Designing an antibody Fv against a DUF4258 protein

The target is a DUF4258 domain-containing protein from Alphaproteobacteria, possibly just one domain of it.

Target sequence: MLFYSAHADAVIAARKIEKIWVEKTLAAPDWIEPDPADLTVSRAFKQIEDFGNRVLRVAYRPIGADILVITVFFDRGARR

The binder is an antibody Fv, with heavy (HC) and light (LC) chains each numbered sequentially.

Starting design: VH: EVQLVESGGGLVQPGGSLRLSCAASGFTSSLSAQHWVRQAPGKGLEWVASITFLDGDTYYADSVKGRFTISADTSKNTAYLQMNSLRAEDTAVYYCARNNLIITFDYWGQGTLVTVSS VL: DIQMTQSPSSLSASVGDRVTITCRASQSISNYLAWYQQKPGKAPKLLIYSTSSLQSGVPSRFSGSRSGTDFTLTISSLQPEDFATYYCQQYSRNPLTFGQGTKVEIK

Computed backbone of the complex, before any changes:
């Protein structure tokens, strides 16, 4: 099951990020790396062709069979 | 309750084409991607292609890029693998697989055999 | 591309034995590794994801661990139904890649 934190919902709305972009980033990321500040958190990255090929970063925490989305933004510095 | 059923395998000559289908049922989430994974006789697993069901983003292994095309018909909850310019080394059982939330292969079909031989 | 190298390619063991299979990644993949079990004539089945998390319905005798780029699948007490081939798979980055497989045979 996919859940969004209150912070994630707020930044998605404020930054006008489409939840479909978040969903496809989690379903088929281009790459994944750990969050350096919290090893229970992962970062999924995907180039969003529908939005200028910008790279979306989705910070998430797996909780059993579920995923908690912590935050989302377009990461201008992201490199593979 | 999720079920994946492959079809379309068979015997084909080198240079020929086949279209594989993967019909999914019991799946209500838009978060999944559909994958094709193949296994040559007596060999290991090789990822072939992936598609996201909602937006149709596609990914291919280098070994099939330019020859294979993955697509989906969301109204039928079905993914397809169009295989062109087939070679003997494409001989394998082709599995469809589906992830739940993260790109692991949580659900698998039973596979369909493709034999490429003169 | 990230190459996954499994060892051994096969092993024979008795019911009740502790079995260890290893998988080495050619570069860092963090914890983004899965283990699959495949019985003859059947599709693979996901056992473990995120290095050590058991998929629902997988017996607790299966466990996974990591040391750097070396990953281990352990079966603490081998059962007759564990006769199968095991594959590791990285999902840190595309293209997704599998190890070559390890066949576990019962003596």
């Amino acid at each position: 099951m996919l859940f969004y934190s209150a912070h994630a919902d707020a930044v998605i709305a404020a930054r006008k990020i489409e939840k479909i972009w978040v969903e496809k980033t989690l379903a088929a990321p281009d790459w994944i790396e750990p969050d350096p500040a919290d090893l229970t958190v992962s970062r999924a990255f995907k180039q969003i062709e529908d939005f200028g090929n910008r790279v979306l970063r989705v910070a998430y925490r797996p909780i059993g069979a579920d995923i908690l989305v912590i935050t989302v933004f377009f990461d201008r510095g992201a490199r593979r | 309750e999720v079920q994946l059923v492959e079809s379309g395998g068979g015997l084909v000559q080198p240079g020929g084409s086949l279209r594989l289908s993967c019909a999914a049922s019991g799946f209500t989430s838009s978060l999944s991607a559909q994958h094709w994974v193949r296994q040559a006789p007596g060999k290991g697993l090789e990822w072939v292609a992936s598609i996201t069901f909602l937006d149709g983003d596609t990914y291919y292994a280098d070994s099939v890029k330019g020859r294979f095309t993955i697509s989906a018909d969301t109204s039928k909850n079905t993914a397809y693998l169009q295989m062109n310019s087939l070679r003997a080394e494409d001989t394998a059982v082709y599995y469809c697989a589906r992830n739940n939330l993260i790109i692991t292969f949580d659900y698998w079909g039973q596979g369909t055999l493709v034999t490429v031989s003169s | 591309d990230i190459q996954m190298t499994q060892s051994p390619s096969s092993l024979s063991a008795s019911v009740g034995d502790r079995v260890t299979i290893t998988c080495r990644a050619s570069q860092s993949i963090s914890n983004y590794l899965a283990w699959y079990q495949q019985k003859p004539g059947k599709a693979p089945k996901l056992l473990i994801y995120s290095t050590s998390s058991l998929q629902s319905g997988v017996p607790s005798r299966f466990s996974g661990s990591r040391s750097g780029t070396d990953f281990t699948l352990t079966i603490s007490s081998l059962q007759p139904e564990d006769f199968a081939t095991y594959y590791c798979q990285q999902y840190s980055r595309n293209p997704l890649t599998f190890g070559q497989g390890t066949k576990v045979e019962i003596k």

The site runs from a target helix bearing I20, E23, K24 and A27, through a loop at A28 and P29, into a strand spanning D30 to P34, with S42, K46, Y60 and R80 nearby. All structures and binding effects here are model predictions, and experiments might show something different.

LC S92, in CDR-L3, shares a backbone-to-backbone hydrogen bond with target I32. What does LC S92→W do?

Result: The variant is a far poorer predicted binder, with no reliable placement on the target. The bulky indole may prevent the two backbones from meeting.

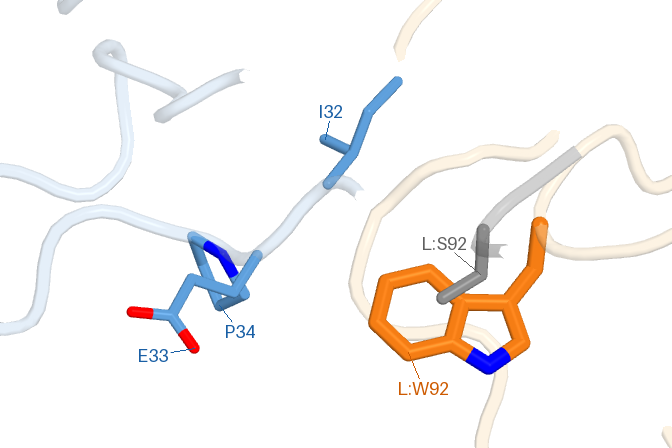
LC S92→W beside target I32, E33 and P34, with the old side chain gray, the new one orange and target residues blue. The close-ups each come from a single predicted structure, whose polar contacts are dashed; the text counts only contacts that most of the models share.

In CDR-H1, HC S30 has no steady target contact, while HC L31 rests against target L2 and E23. What follows from HC S30→A with HC L31→T?

Result: It is a comparable predicted binder, so the starting design remains the current lead. Threonine keeps target E23 but loses L2. Elsewhere, HC D55 gains contact with target I20, and HC D57 loses its salt bridge to target K46. These shifts may roughly cancel.

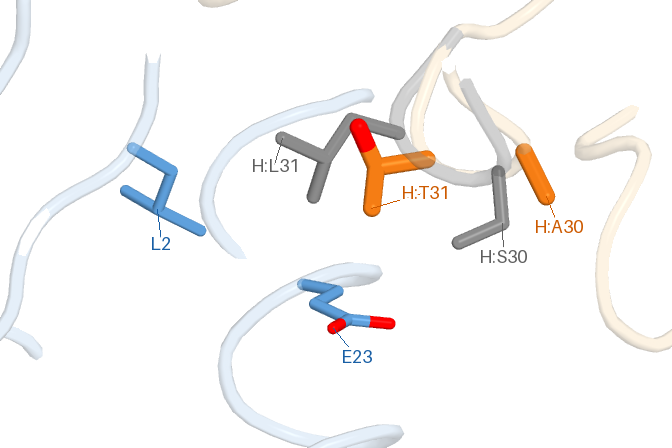
HC S30→A and HC L31→T with target L2 and E23.

Return to LC S92 and its backbone bond to target I32. How does LC S92→P fare?

Result: Proline gives a poorer predicted binder whose pose is uncertain. Its ring restricts the backbone and removes the amide hydrogen, either of which could upset the pairing.

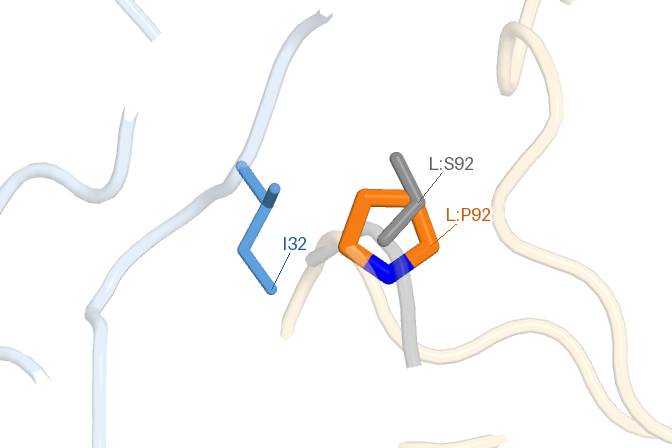
LC S92→P beside target I32.

LC Y32, in CDR-L1, lies against target I32, E33 and S42, hydrogen bonding to S42 and the E33 backbone. What happens with LC Y32→L?

Result: This is a much poorer predicted binder, without a dependable pose. Leucine is hydrophobic, but probably cannot reproduce the ring's broad, flat contact with the strand.

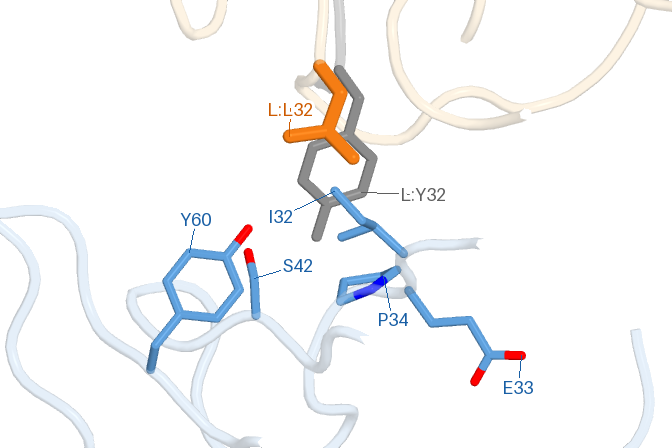
LC Y32→L with target I32, E33, P34 and S42.

What about LC Y32→D, which puts a carboxylate where the ring meets target I32, E33 and S42?

Result: Again the variant is a far poorer predicted binder, and its position is unresolved. Aspartate gives up the ring's surface and may also be repelled by target E33.

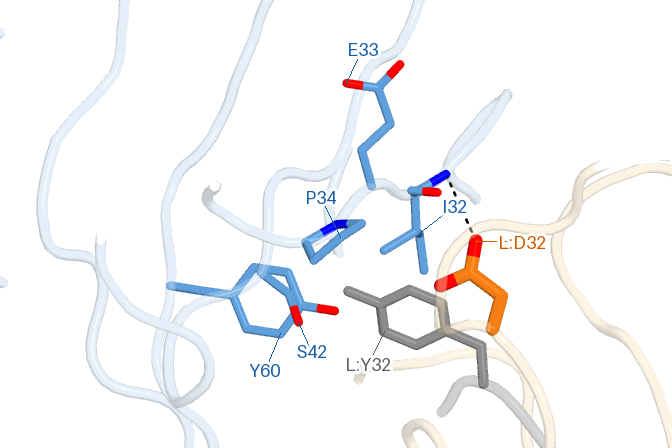
LC Y32→D with target I32, E33, P34 and S42.

HC D57, in CDR-H2, forms a salt bridge with target K46 but also sits near the negative target E49. What does reversing its charge with HC D57→K bring?

Result: A poorer predicted binder emerges, with no trustworthy pose. Repulsion from target K46 plausibly outweighs any attraction to E49.

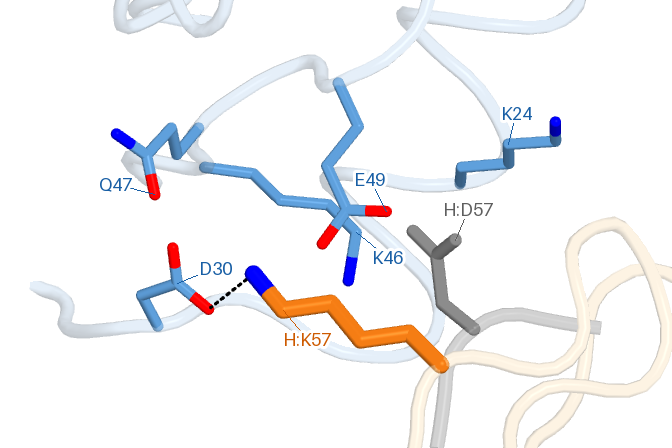
HC D57→K among target K24, D30, K46 and E49.

LC Y91, in CDR-L3, only grazes target I32. How does the design respond to LC Y91→D?

Result: It becomes a poorer predicted binder and cannot be placed with confidence. So light a contact hardly explains this; the ring may support neighboring loops, or a charge may be unwelcome beside target I32.

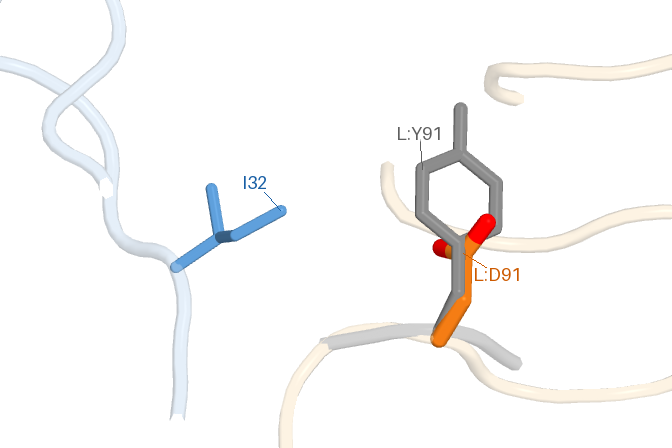
LC Y91→D beside target I32.

HC D57 pairs with target K46, and LC Y32 covers target I32, E33 and S42. What comes of combining HC D57→H and LC Y32→G?

Result: The pair makes a far poorer predicted binder, with no settled pose. Losing the ring could be enough, judging by the earlier LC Y32 variants, but histidine's share cannot be separated.

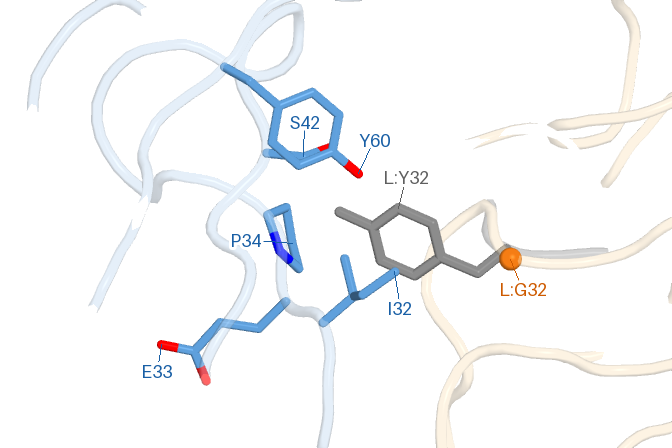
LC Y32→G, laid onto the earlier design's pose, with target I32, E33, P34 and S42.

HC I103, in CDR-H3, sits against target P29. What is the effect of HC I103→R?

Result: The variant is a better predicted binder and becomes the current lead. Arginine keeps target P29 and also reaches I32, suggesting that its length is useful. Elsewhere, LC Y91 now presses on target I32, HC L54 meets target K24, and HC D57 is no longer close to target E49.

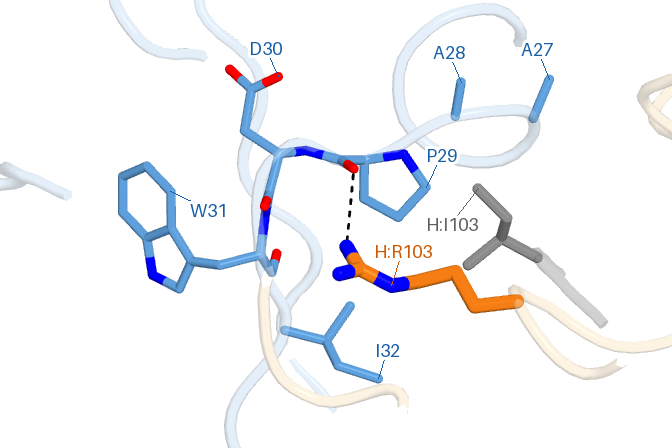
HC I103→R with target A27 through I32.

LC S30, in CDR-L1, touches target P34. What does LC S30→R do to the current lead?

Result: It yields a much poorer predicted binder, with no clear docking position. There may be too little room beside target P34 for a long, charged side chain.

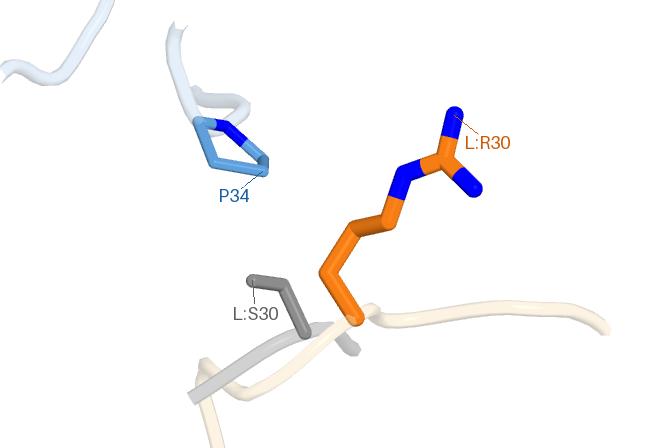
LC S30→R beside target P34.

HC A33 brushes target A27, while HC Y59 now leans on target A28 and hydrogen bonds to K46. How do HC A33→D and HC Y59→F fare together?

Result: This variant is a far poorer predicted binder, and its pose is unreliable. Burying a charge near target A27 or removing the hydroxyl that bonds to K46 could each be costly; neither mutation is tested alone.

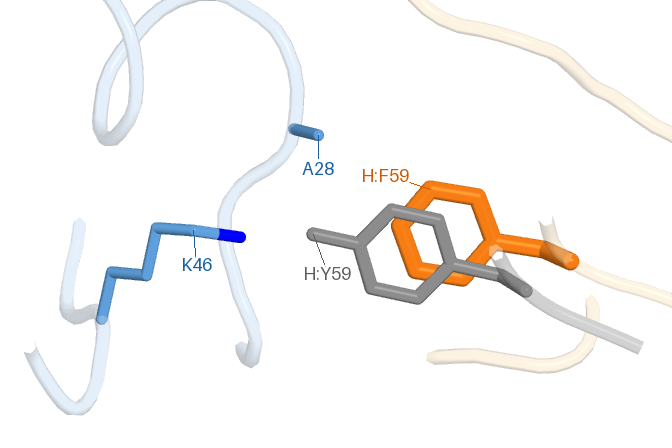
HC Y59→F with target A28 and K46.

LC N94, in CDR-L3, hydrogen bonds to the backbone of target P29 and D30, and through its own backbone to target R80. What if LC N94→R is combined with HC A33→V, beside target A27?

Result: Together they give a better predicted binder, and both join HC R103 in the current lead. LC R94 keeps the bond to target P29 and forms a salt bridge with D30, despite lying near the positive K46. HC V33 still only brushes target A27. The salt bridge is a plausible explanation, but valine may contribute too.

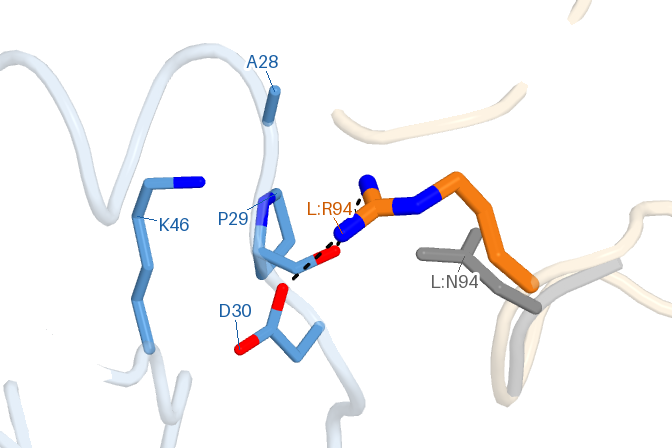
LC N94→R with target A28, P29, D30 and K46.

HC R103 now lies on target P29 and hydrogen bonds to the P29 and D30 backbone, while LC S92 retains its backbone bond to target I32. What follows from HC R103→M with LC S92→F?

Result: The combination is a poorer predicted binder. Methionine makes no steady contact, and phenylalanine merely skims target I32, without the backbone bond. HC I102 also loses target P29 and Y60, and LC Y91 loses target I32. Either mutation could be loosening this region.

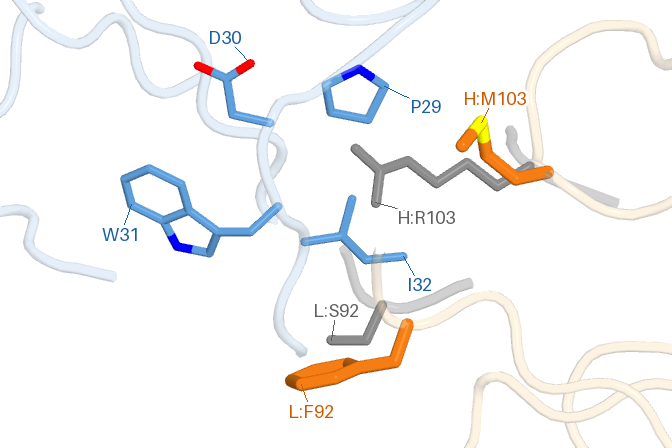
HC R103→M and LC S92→F with target P29 through I32.

LC Y32 now contacts target I32, E33 and P34, still hydrogen bonding to S42 and the E33 backbone. What happens when LC Y32→F removes its hydroxyl?

Result: The variant is about as good a predicted binder, and the current lead keeps tyrosine. Phenylalanine stays against target I32 and E33 without the hydrogen bonds, which suggests that the ring matters more than the hydroxyl.

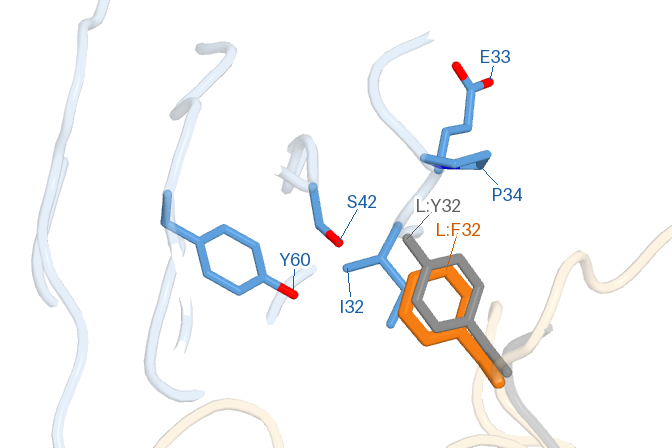
LC Y32→F with target I32, E33, P34 and S42.

HC L101, in CDR-H3, makes only glancing contact with target A65, while LC Y32 lies along target I32 to P34. What do HC L101→V and LC Y32→S do together?

Result: They produce a poorer predicted binder. Valine has no steady contact and serine scarcely reaches target I32, although HC V33 settles against target A27. Loss of the ring would fit the other LC Y32 variants, but its effect is not isolated here.

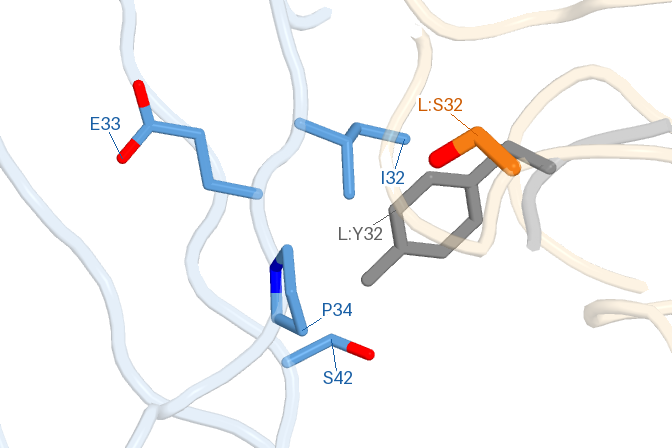
LC Y32→S with target I32, E33, P34 and S42.

HC R103 rests on target P29 and bonds to the P29 and D30 backbone. How does HC R103→Y compare?

Result: Tyrosine makes a better predicted binder, which becomes the current lead. It lies against target A28 and P29 and keeps the hydrogen bond to the P29 backbone, while HC V33 closes onto target A27. A rigid ring with a polar tip may fit this loop better than flexible arginine.

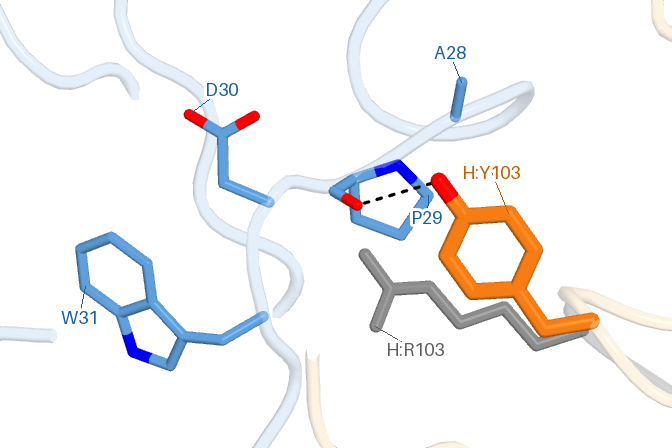
HC R103→Y with target A28, P29, D30 and W31.

This variant is the best overall. It carries HC A33→V, HC I103→Y and LC N94→R, and is a far better predicted binder than the starting design, with a confidently modelled interface.

Final design: VH: EVQLVESGGGLVQPGGSLRLSCAASGFTSSLSVQHWVRQAPGKGLEWVASITFLDGDTYYADSVKGRFTISADTSKNTAYLQMNSLRAEDTAVYYCARNNLIYTFDYWGQGTLVTVSS VL: DIQMTQSPSSLSASVGDRVTITCRASQSISNYLAWYQQKPGKAPKLLIYSTSSLQSGVPSRFSGSRSGTDFTLTISSLQPEDFATYYCQQYSRRPLTFGQGTKVEIK

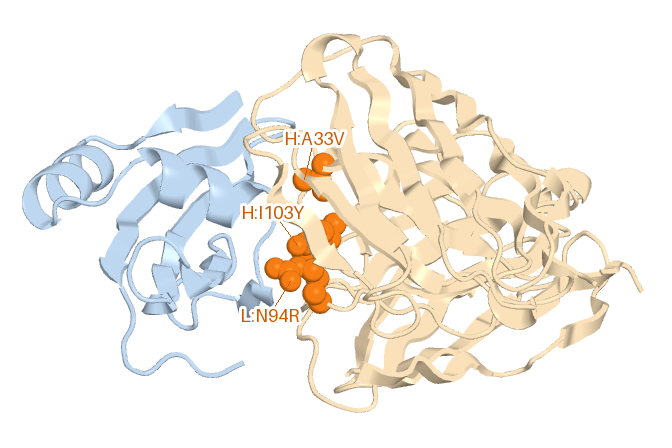
The final complex, with the target pale blue, the binder pale orange and side chains that differ from the start as orange spheres.

What, then, does this target want? Along its strand, the predictions favor an aromatic ring at LC 32, either tyrosine or phenylalanine, and keeping LC Y91 beside target I32. They favor small serines at LC 30, against target P34, and at LC 92, whose backbone pairs with target I32.

At the target's loop, they favor a large side chain at HC 103 that can both cover target P29 and hydrogen bond to its backbone, with tyrosine the best of those tried. LC R94 near target D30 and HC V33 against target A27 are favored as a pair, and aspartate is preferred to lysine at HC 57. HC L54 and D55 on the target helix, HC Y59 at target K46, HC I102 at target P29 and Y60, and LC R93 at target W31 also support the modelled interface, though none is varied alone.

The predictions argue against bulk or proline at LC 92, arginine at LC 30, aspartate at LC 91, HC A33→D combined with HC Y59→F, and giving up the ring at LC 32.